# Antibody Fv designs against a phosphopantetheine-binding protein from Pseudomonadota

Target sequence: METLELLQEFIKRRVPNPPENVTLESKLEEVGVDSLTLLDLMFDMEDKFGVRMPDDLPRPETVGELIEIFEKLKPADAAIPNE

Starting Fv, numbered sequentially along each chain: VH: EVQLQQSGPELVQPGASVKISCKTSGYTLTRHPYHWVKQSHGKSLEWIGGINHNGRRTSYKQSFKDKATLTVDKSSSTAYMELNSLTSEDSAVYYCATHGLLYWGQGTLVTVSA VL: DILLTQSPAILSVSPGERVSFSCRASQSVSDDLHWFQQRINGSPRLLIEYASQPASGIPSRFSGSGSGTDFTLTINSVESEDIADYYCQQTETLPVTFGSGTKLEIK

All structures and outcomes here were predicted by a model, not measured in experiments.

## Trial 1: heavy Ile51→Thr + heavy Gly100→Glu

Heavy Ile51 in CDR-H2 grazed target Phe43, and the backbone of heavy Gly100 in CDR-H3 hydrogen-bonded to target Asp40. Bottom line on this pair: poorer predicted binding. No reliable pose emerged. A carboxylate near Asp40 may have been repelled, although the changes were not separated.

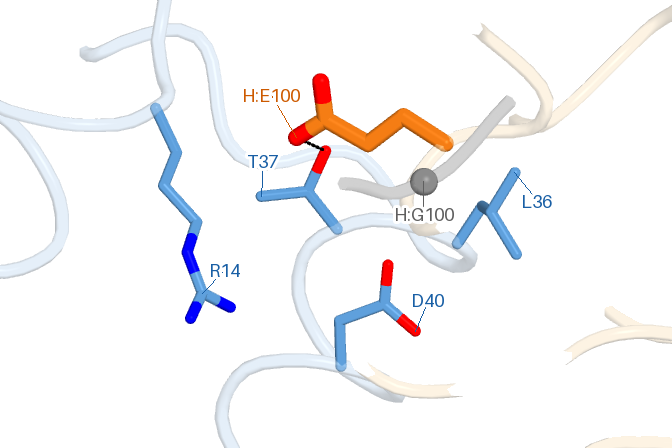
Heavy Gly100→Glu near target Arg14, Leu36 and Asp40, with the old side chain gray, the new one orange and target residues blue. The close-ups each come from a single predicted structure, whose polar contacts are dashed; some don't hold up in repeat predictions, and the text doesn't count them.

## Trial 2: heavy Leu101→Tyr + light Asp32→Tyr

Heavy Leu101 in CDR-H3 rested against target Leu36, while light Asp32 in CDR-L1 lay against the like-charged target Asp34. Edited this way, the binder was predicted to bind less strongly. Its placement was uncertain, and either bulky tyrosine could have crowded the interface.

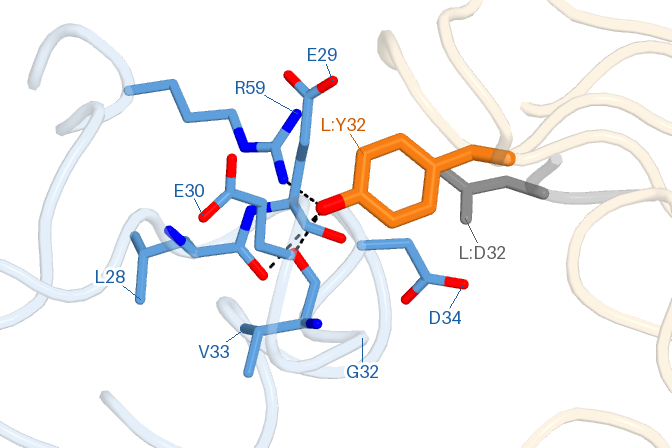
Light Asp32→Tyr near target Glu29, Gly32 and Asp34.

## Trial 3: light Thr91→Glu

Light Thr91 in CDR-L3 hydrogen-bonded to target Asp34, nestled against Asp34 and Leu36, and shared a backbone hydrogen bond with Ser35. With Thr91→Glu, the modelled grip was far worse. No dependable pose remained. Glutamate probably fitted poorly, being longer and replacing a hydroxyl with a charge that repels Asp34.

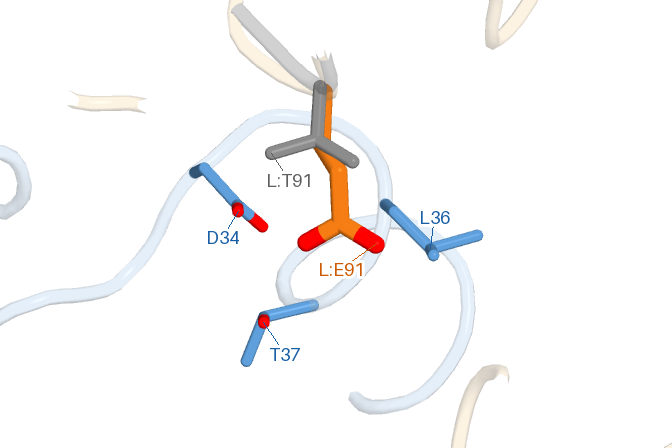
Light Thr91→Glu laid onto the earlier pose, beside target Asp34, Leu36 and Thr37.

## Trial 4: heavy Ile51→Val + light Asp32→Phe

Heavy Ile51 only brushed target Phe43, and light Asp32 faced target Asp34. Bottom line on these changes: improved predicted binding, making this the parent sequence.

Val51 remained peripheral. Phe32 lay across target Glu29, Gly32 and Asp34, while heavy Gly100 lost its bond to target Asp40. Trading charge repulsion for broad ring contact was a plausible explanation, though neither change was isolated.

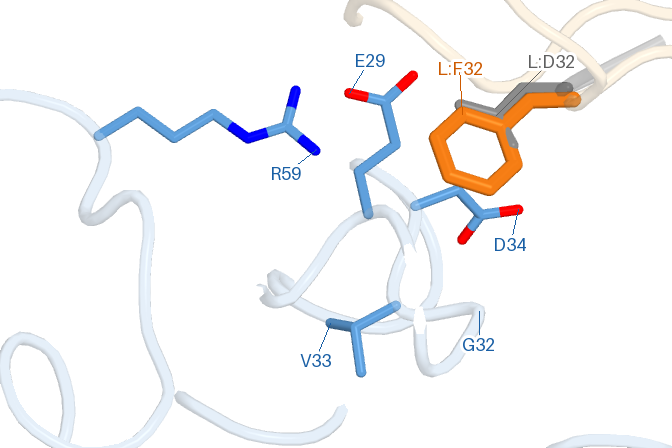
Light Asp32→Phe beside target Glu29, Gly32 and Asp34.

## Trial 5: heavy His53→Val

Heavy His53 in CDR-H2 hydrogen-bonded to target Asp47. Given valine instead, the binder was expected to bind about as strongly, and the parent sequence stayed. Val53 hardly reached Asp47, and heavy Arg31 lost a salt bridge to it, but heavy Gly100 regained its bond to target Asp40. The histidine side chain appeared dispensable.

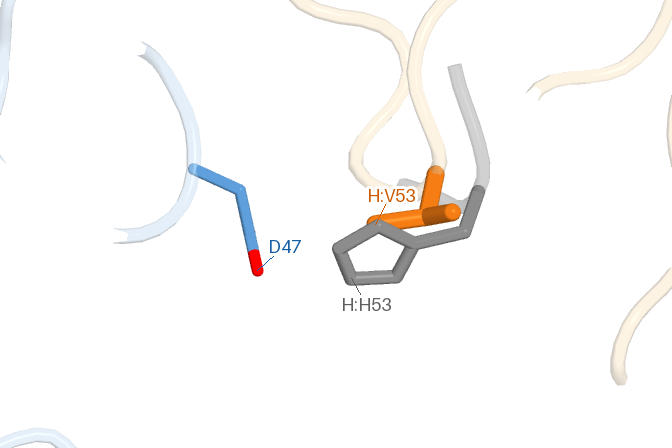
Heavy His53→Val beside target Asp47.

## Trial 6: light Phe32→Asp + light Glu92→Thr

Light Phe32 covered target Glu29, Gly32 and Asp34. Light Glu92 in CDR-L3 sat near target Glu29, made backbone hydrogen bonds to Ser35 and Arg59, and formed a salt bridge with Arg59. With both replaced, the predicted grip was worse.

Asp32 again faced target Asp34, and Thr92 kept only the Ser35 bond. Renewed repulsion, lost ring contact or the loss of Arg59 could each have contributed.

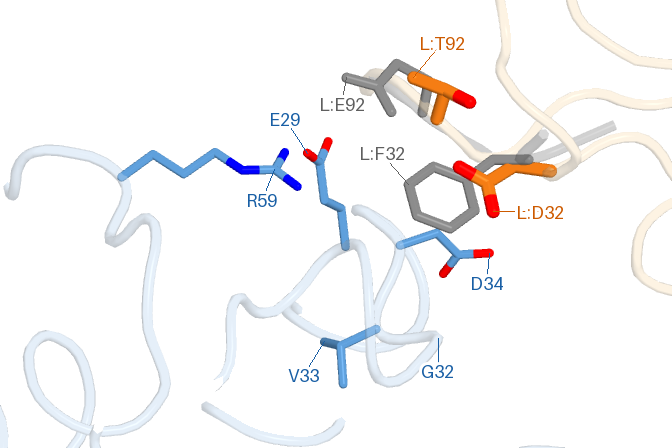
Light Phe32→Asp + light Glu92→Thr near target Glu29, Asp34 and Arg59.

## Trial 7: heavy His99→Tyr

Heavy His99 in CDR-H3 skimmed target Arg14. Bottom line on His99→Tyr: predicted binding essentially unaffected, so it was not kept. Tyr99 leaned on Arg14 and hydrogen-bonded to the backbone of target Arg13, and heavy Arg31 gained a salt bridge with target Glu83. The contacts did not explain the lack of benefit.

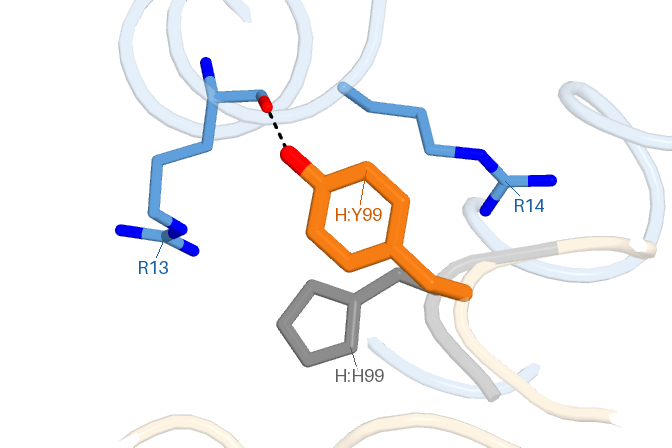
Heavy His99→Tyr beside target Arg13 and Arg14.

## Trial 8: light Glu49→Asp + light Leu94→Phe

Light framework residue Glu49 touched target Pro16, and light Leu94 in CDR-L3 contacted target Ser35 and Leu39. So edited, the binder was predicted to bind less strongly. The shorter Asp49 scarcely reached Pro16, while Phe94 added contact with target Leu36. Either the lost reach or an awkwardly fitting ring might have been responsible.

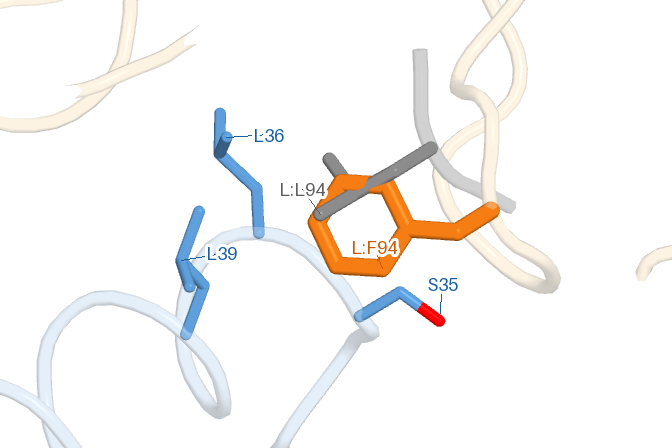
Light Leu94→Phe beside target Ser35, Leu36 and Leu39.

## Trial 9: light Glu49→Lys + light Thr91→Tyr

Light Glu49 lay against target Pro16, and light Thr91 engaged target Asp34, Ser35 and Leu36. With this pair, the computed grip was far worse. The binder could not be placed reliably. Tyrosine may have been too large for the threonine's site, but the charge reversal at light 49 could also have mattered.

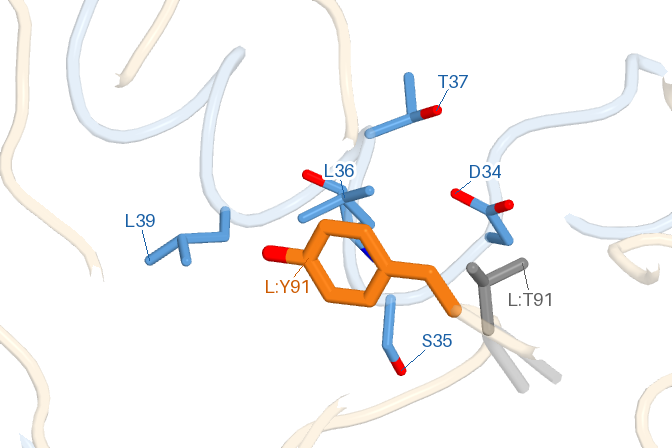
Light Thr91→Tyr laid onto the earlier pose, near target Asp34, Ser35 and Leu36.

## Trial 10: heavy Asn52→Ser

Heavy Asn52 in CDR-H2 rested on target Phe43. Bottom line on Asn52→Ser: little difference in predicted binding, and the parent sequence stood. Ser52 kept that contact, suggesting that either small polar residue suited the space beside the ring.

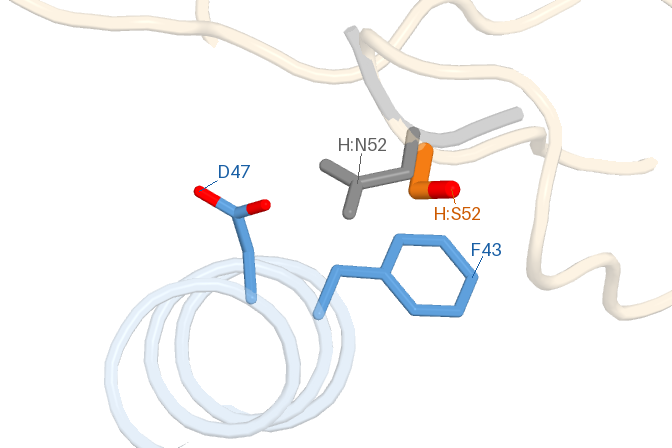
Heavy Asn52→Ser near target Phe43 and Asp47.

## Trial 11: heavy Gly50→Leu + heavy Gly100→Val

Heavy Gly50 in CDR-H2 grazed target Phe43, and heavy Gly100 lightly touched target Arg14, Leu36 and Asp40. Carrying both changes, the binder was expected to bind about as strongly, and neither was retained.

Leu50 pressed against Phe43, while Val100 made only faint contact. Heavy His35 lost its hydrogen bond to target Asp40, and heavy Trp47 and Ser59 left target Leu39. Gains and losses may have cancelled.

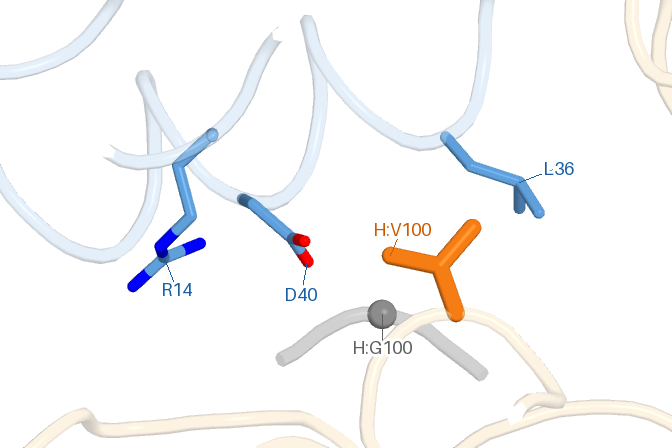
Heavy Gly100→Val near target Arg14, Leu36 and Asp40.

## Trial 12: light Phe32→Tyr + light Thr91→Ile

Light Phe32 lay over target Glu29, Gly32 and Asp34, and light Thr91 hydrogen-bonded to the same aspartate. With these changes, the modelled grip was far worse. No trustworthy pose was found. Isoleucine is branched like threonine but lacks the hydroxyl, a likely cost. Tyr32, also present in trial 2, could not be excluded as a cause.

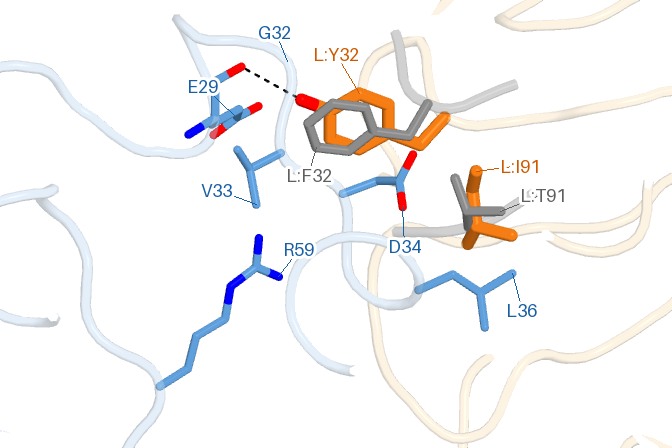
Light Phe32→Tyr + light Thr91→Ile near target Glu29, Asp34 and Leu36.

## Trial 13: heavy Asn54→Ser

Heavy Asn54 in CDR-H2 hydrogen-bonded to target Asp47. Bottom line on Asn54→Ser: improved predicted binding, and this became the parent sequence.

Ser54 bonded to Asp47 through both side chain and backbone. Heavy Asn52 and the heavy His53 backbone also gained bonds to it, although heavy Arg31 lost its salt bridge there. The smaller residue probably let the loop close around the carboxylate.

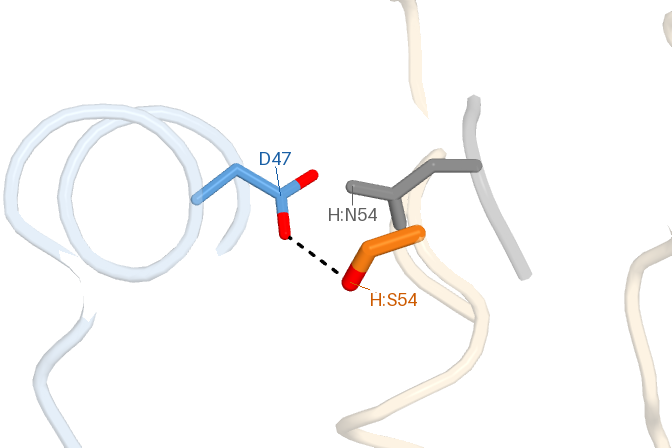
Heavy Asn54→Ser beside target Asp47.

## Trial 14: heavy Ser54→Arg

Heavy Ser54 held target Asp47 through its hydroxyl and backbone. Given arginine instead, the binder was predicted to bind less strongly. Arg54 formed a salt bridge with Asp47, but the backbone bonds from heavy 53 and 54 disappeared. A close-fitting loop seemed more valuable here than complementary charge.

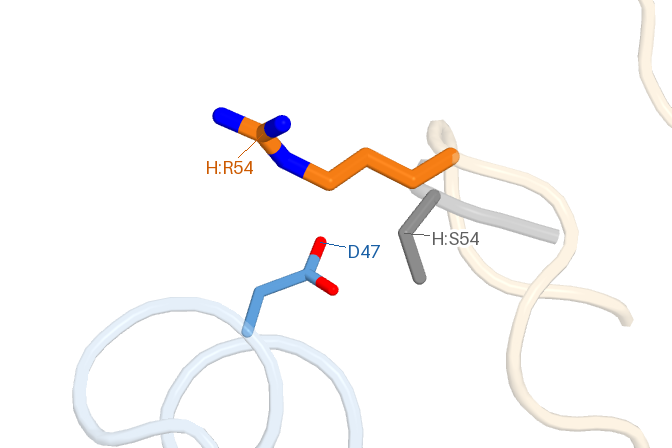
Heavy Ser54→Arg beside target Asp47.

## Trial 15: heavy His35→Asn + light Thr91→Asp

Heavy His35 in CDR-H1 hydrogen-bonded to target Asp40, as light Thr91 did to target Asp34. With both replaced, the predicted grip was far worse.

Asn35 lost the Asp40 bond and only brushed target Leu36. Asp91 kept backbone bonding to target Ser35 but set a negative charge beside Asp34. Contacts with target Leu39 and Asp47 also thinned. Both changes removed a partner for an aspartate, so both may have hurt.

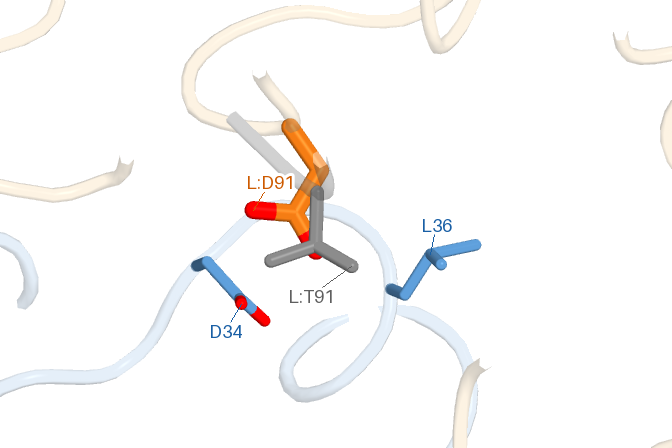
Light Thr91→Asp beside target Asp34 and Leu36.

## Trial 16: heavy Gly50→His

Heavy Gly50 made only slight contact with target Phe43. Bottom line on Gly50→His: poorer predicted binding. His50 reached target Leu39 and Phe43, but heavy Trp47 and Pro33, respectively, lost those contacts, and heavy His35 lost its bond to target Asp40. Like leucine in trial 11, the added bulk seemed to displace useful neighbours.

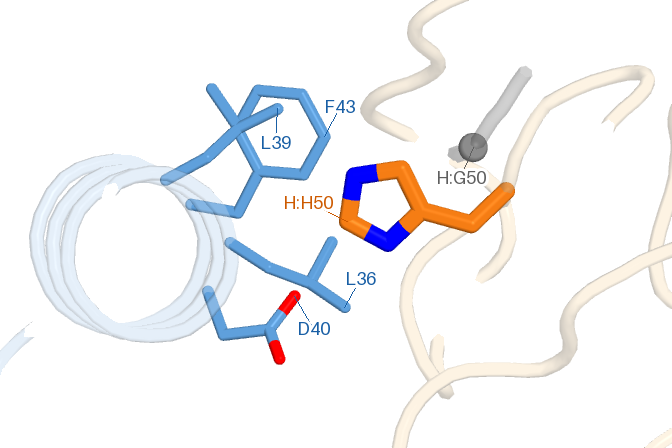
Heavy Gly50→His near target Leu39, Asp40 and Phe43.

## Trial 17: heavy His32→Glu + heavy Asn52→Ser

Heavy His32 in CDR-H1 had no consistent target contact, while heavy Asn52 touched target Phe43 and hydrogen-bonded to Asp47. Edited this way, the binder was predicted to bind more strongly and became the parent sequence.

Glu32 grazed target Arg13, Ser52 kept only the Phe43 contact, and heavy His99 settled against target Arg14. Attraction between Glu32 and these arginines may have helped, but no salt bridge appeared. Ser52 alone had been neutral in an earlier parent sequence, and Glu32 was not tried alone.

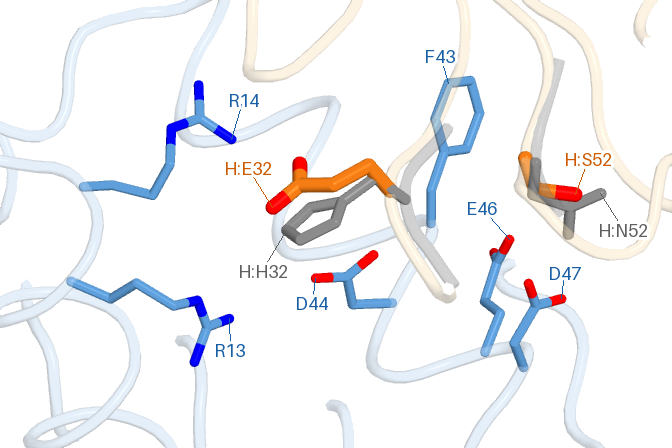
Heavy His32→Glu + heavy Asn52→Ser near target Arg13, Arg14, Phe43 and Asp47.

## Trial 18: heavy Val51→Ile + light Thr91→Tyr

Heavy Val51 skimmed target Phe43, and light Thr91 engaged target Asp34, Ser35 and Leu36. With this pair, the computed grip was far worse. Ile51 stayed peripheral. Tyr91 still touched Asp34 and kept the Ser35 backbone bond, but lost the Asp34 hydrogen bond and the Leu36 contact. That loss was the likelier cause, consistent with every other replacement of Thr91.

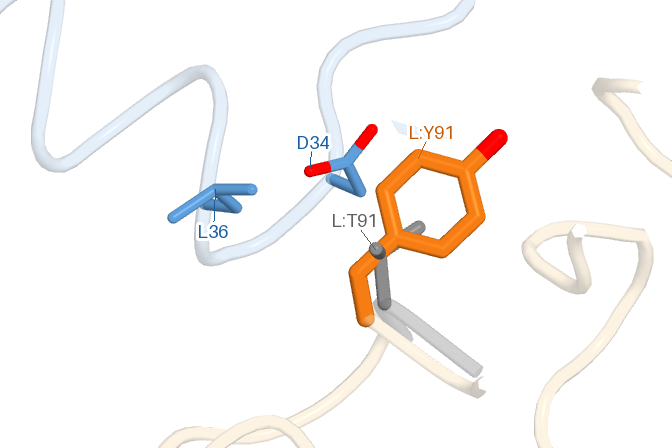
Light Thr91→Tyr beside target Asp34 and Leu36.

## Final design

The best design came from trial 17: VH: EVQLQQSGPELVQPGASVKISCKTSGYTLTREPYHWVKQSHGKSLEWIGGVSHSGRRTSYKQSFKDKATLTVDKSSSTAYMELNSLTSEDSAVYYCATHGLLYWGQGTLVTVSA VL: DILLTQSPAILSVSPGERVSFSCRASQSVSDFLHWFQQRINGSPRLLIEYASQPASGIPSRFSGSGSGTDFTLTINSVESEDIADYYCQQTETLPVTFGSGTKLEIK

It carried heavy His32→Glu + Ile51→Val + Asn52→Ser + Asn54→Ser, together with light Asp32→Phe. Its predicted binding was far better than the starting design's, and its interface was modelled with confidence.

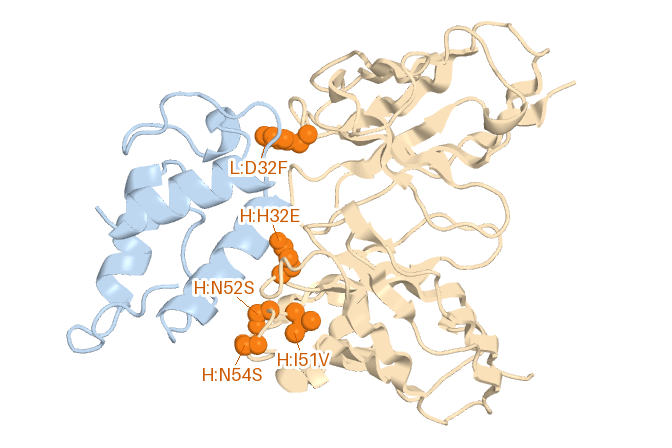
The final complex, with the target pale blue, the binder pale orange and side chains differing from the start as orange spheres.

## What the predictions favor

At target Asp34, Ser35 and Leu36, the predictions favored a compact hydroxyl-bearing residue, light Thr91. Every variant with an acidic, aromatic or aliphatic replacement fared far worse. Nearby, they favored phenylalanine over aspartate at light 32, though only in paired changes. Tyrosine there appeared only in poorer designs.

At target Asp47, they favored a small hydrogen-bond donor, heavy Ser54, with the neighbouring backbone close enough to join in. Heavy 52 and 53 tolerated substitution.

Target Leu36, Leu39 and Phe43 were covered largely by nonpolar side chains: heavy Pro33, Trp47 and Leu101, and light Leu94 and Val96. Heavy His35 supplied a hydrogen bond to target Asp40, and glycine at heavy 50 appeared to leave room for it. Heavy Arg57 paired with target Glu46 and Asp55 but was never varied.

Overall, the predictions argued against acidic side chains beside target Asp34, bulk at heavy 50 or 54, and trading a snug hydrogen-bond network for a salt bridge.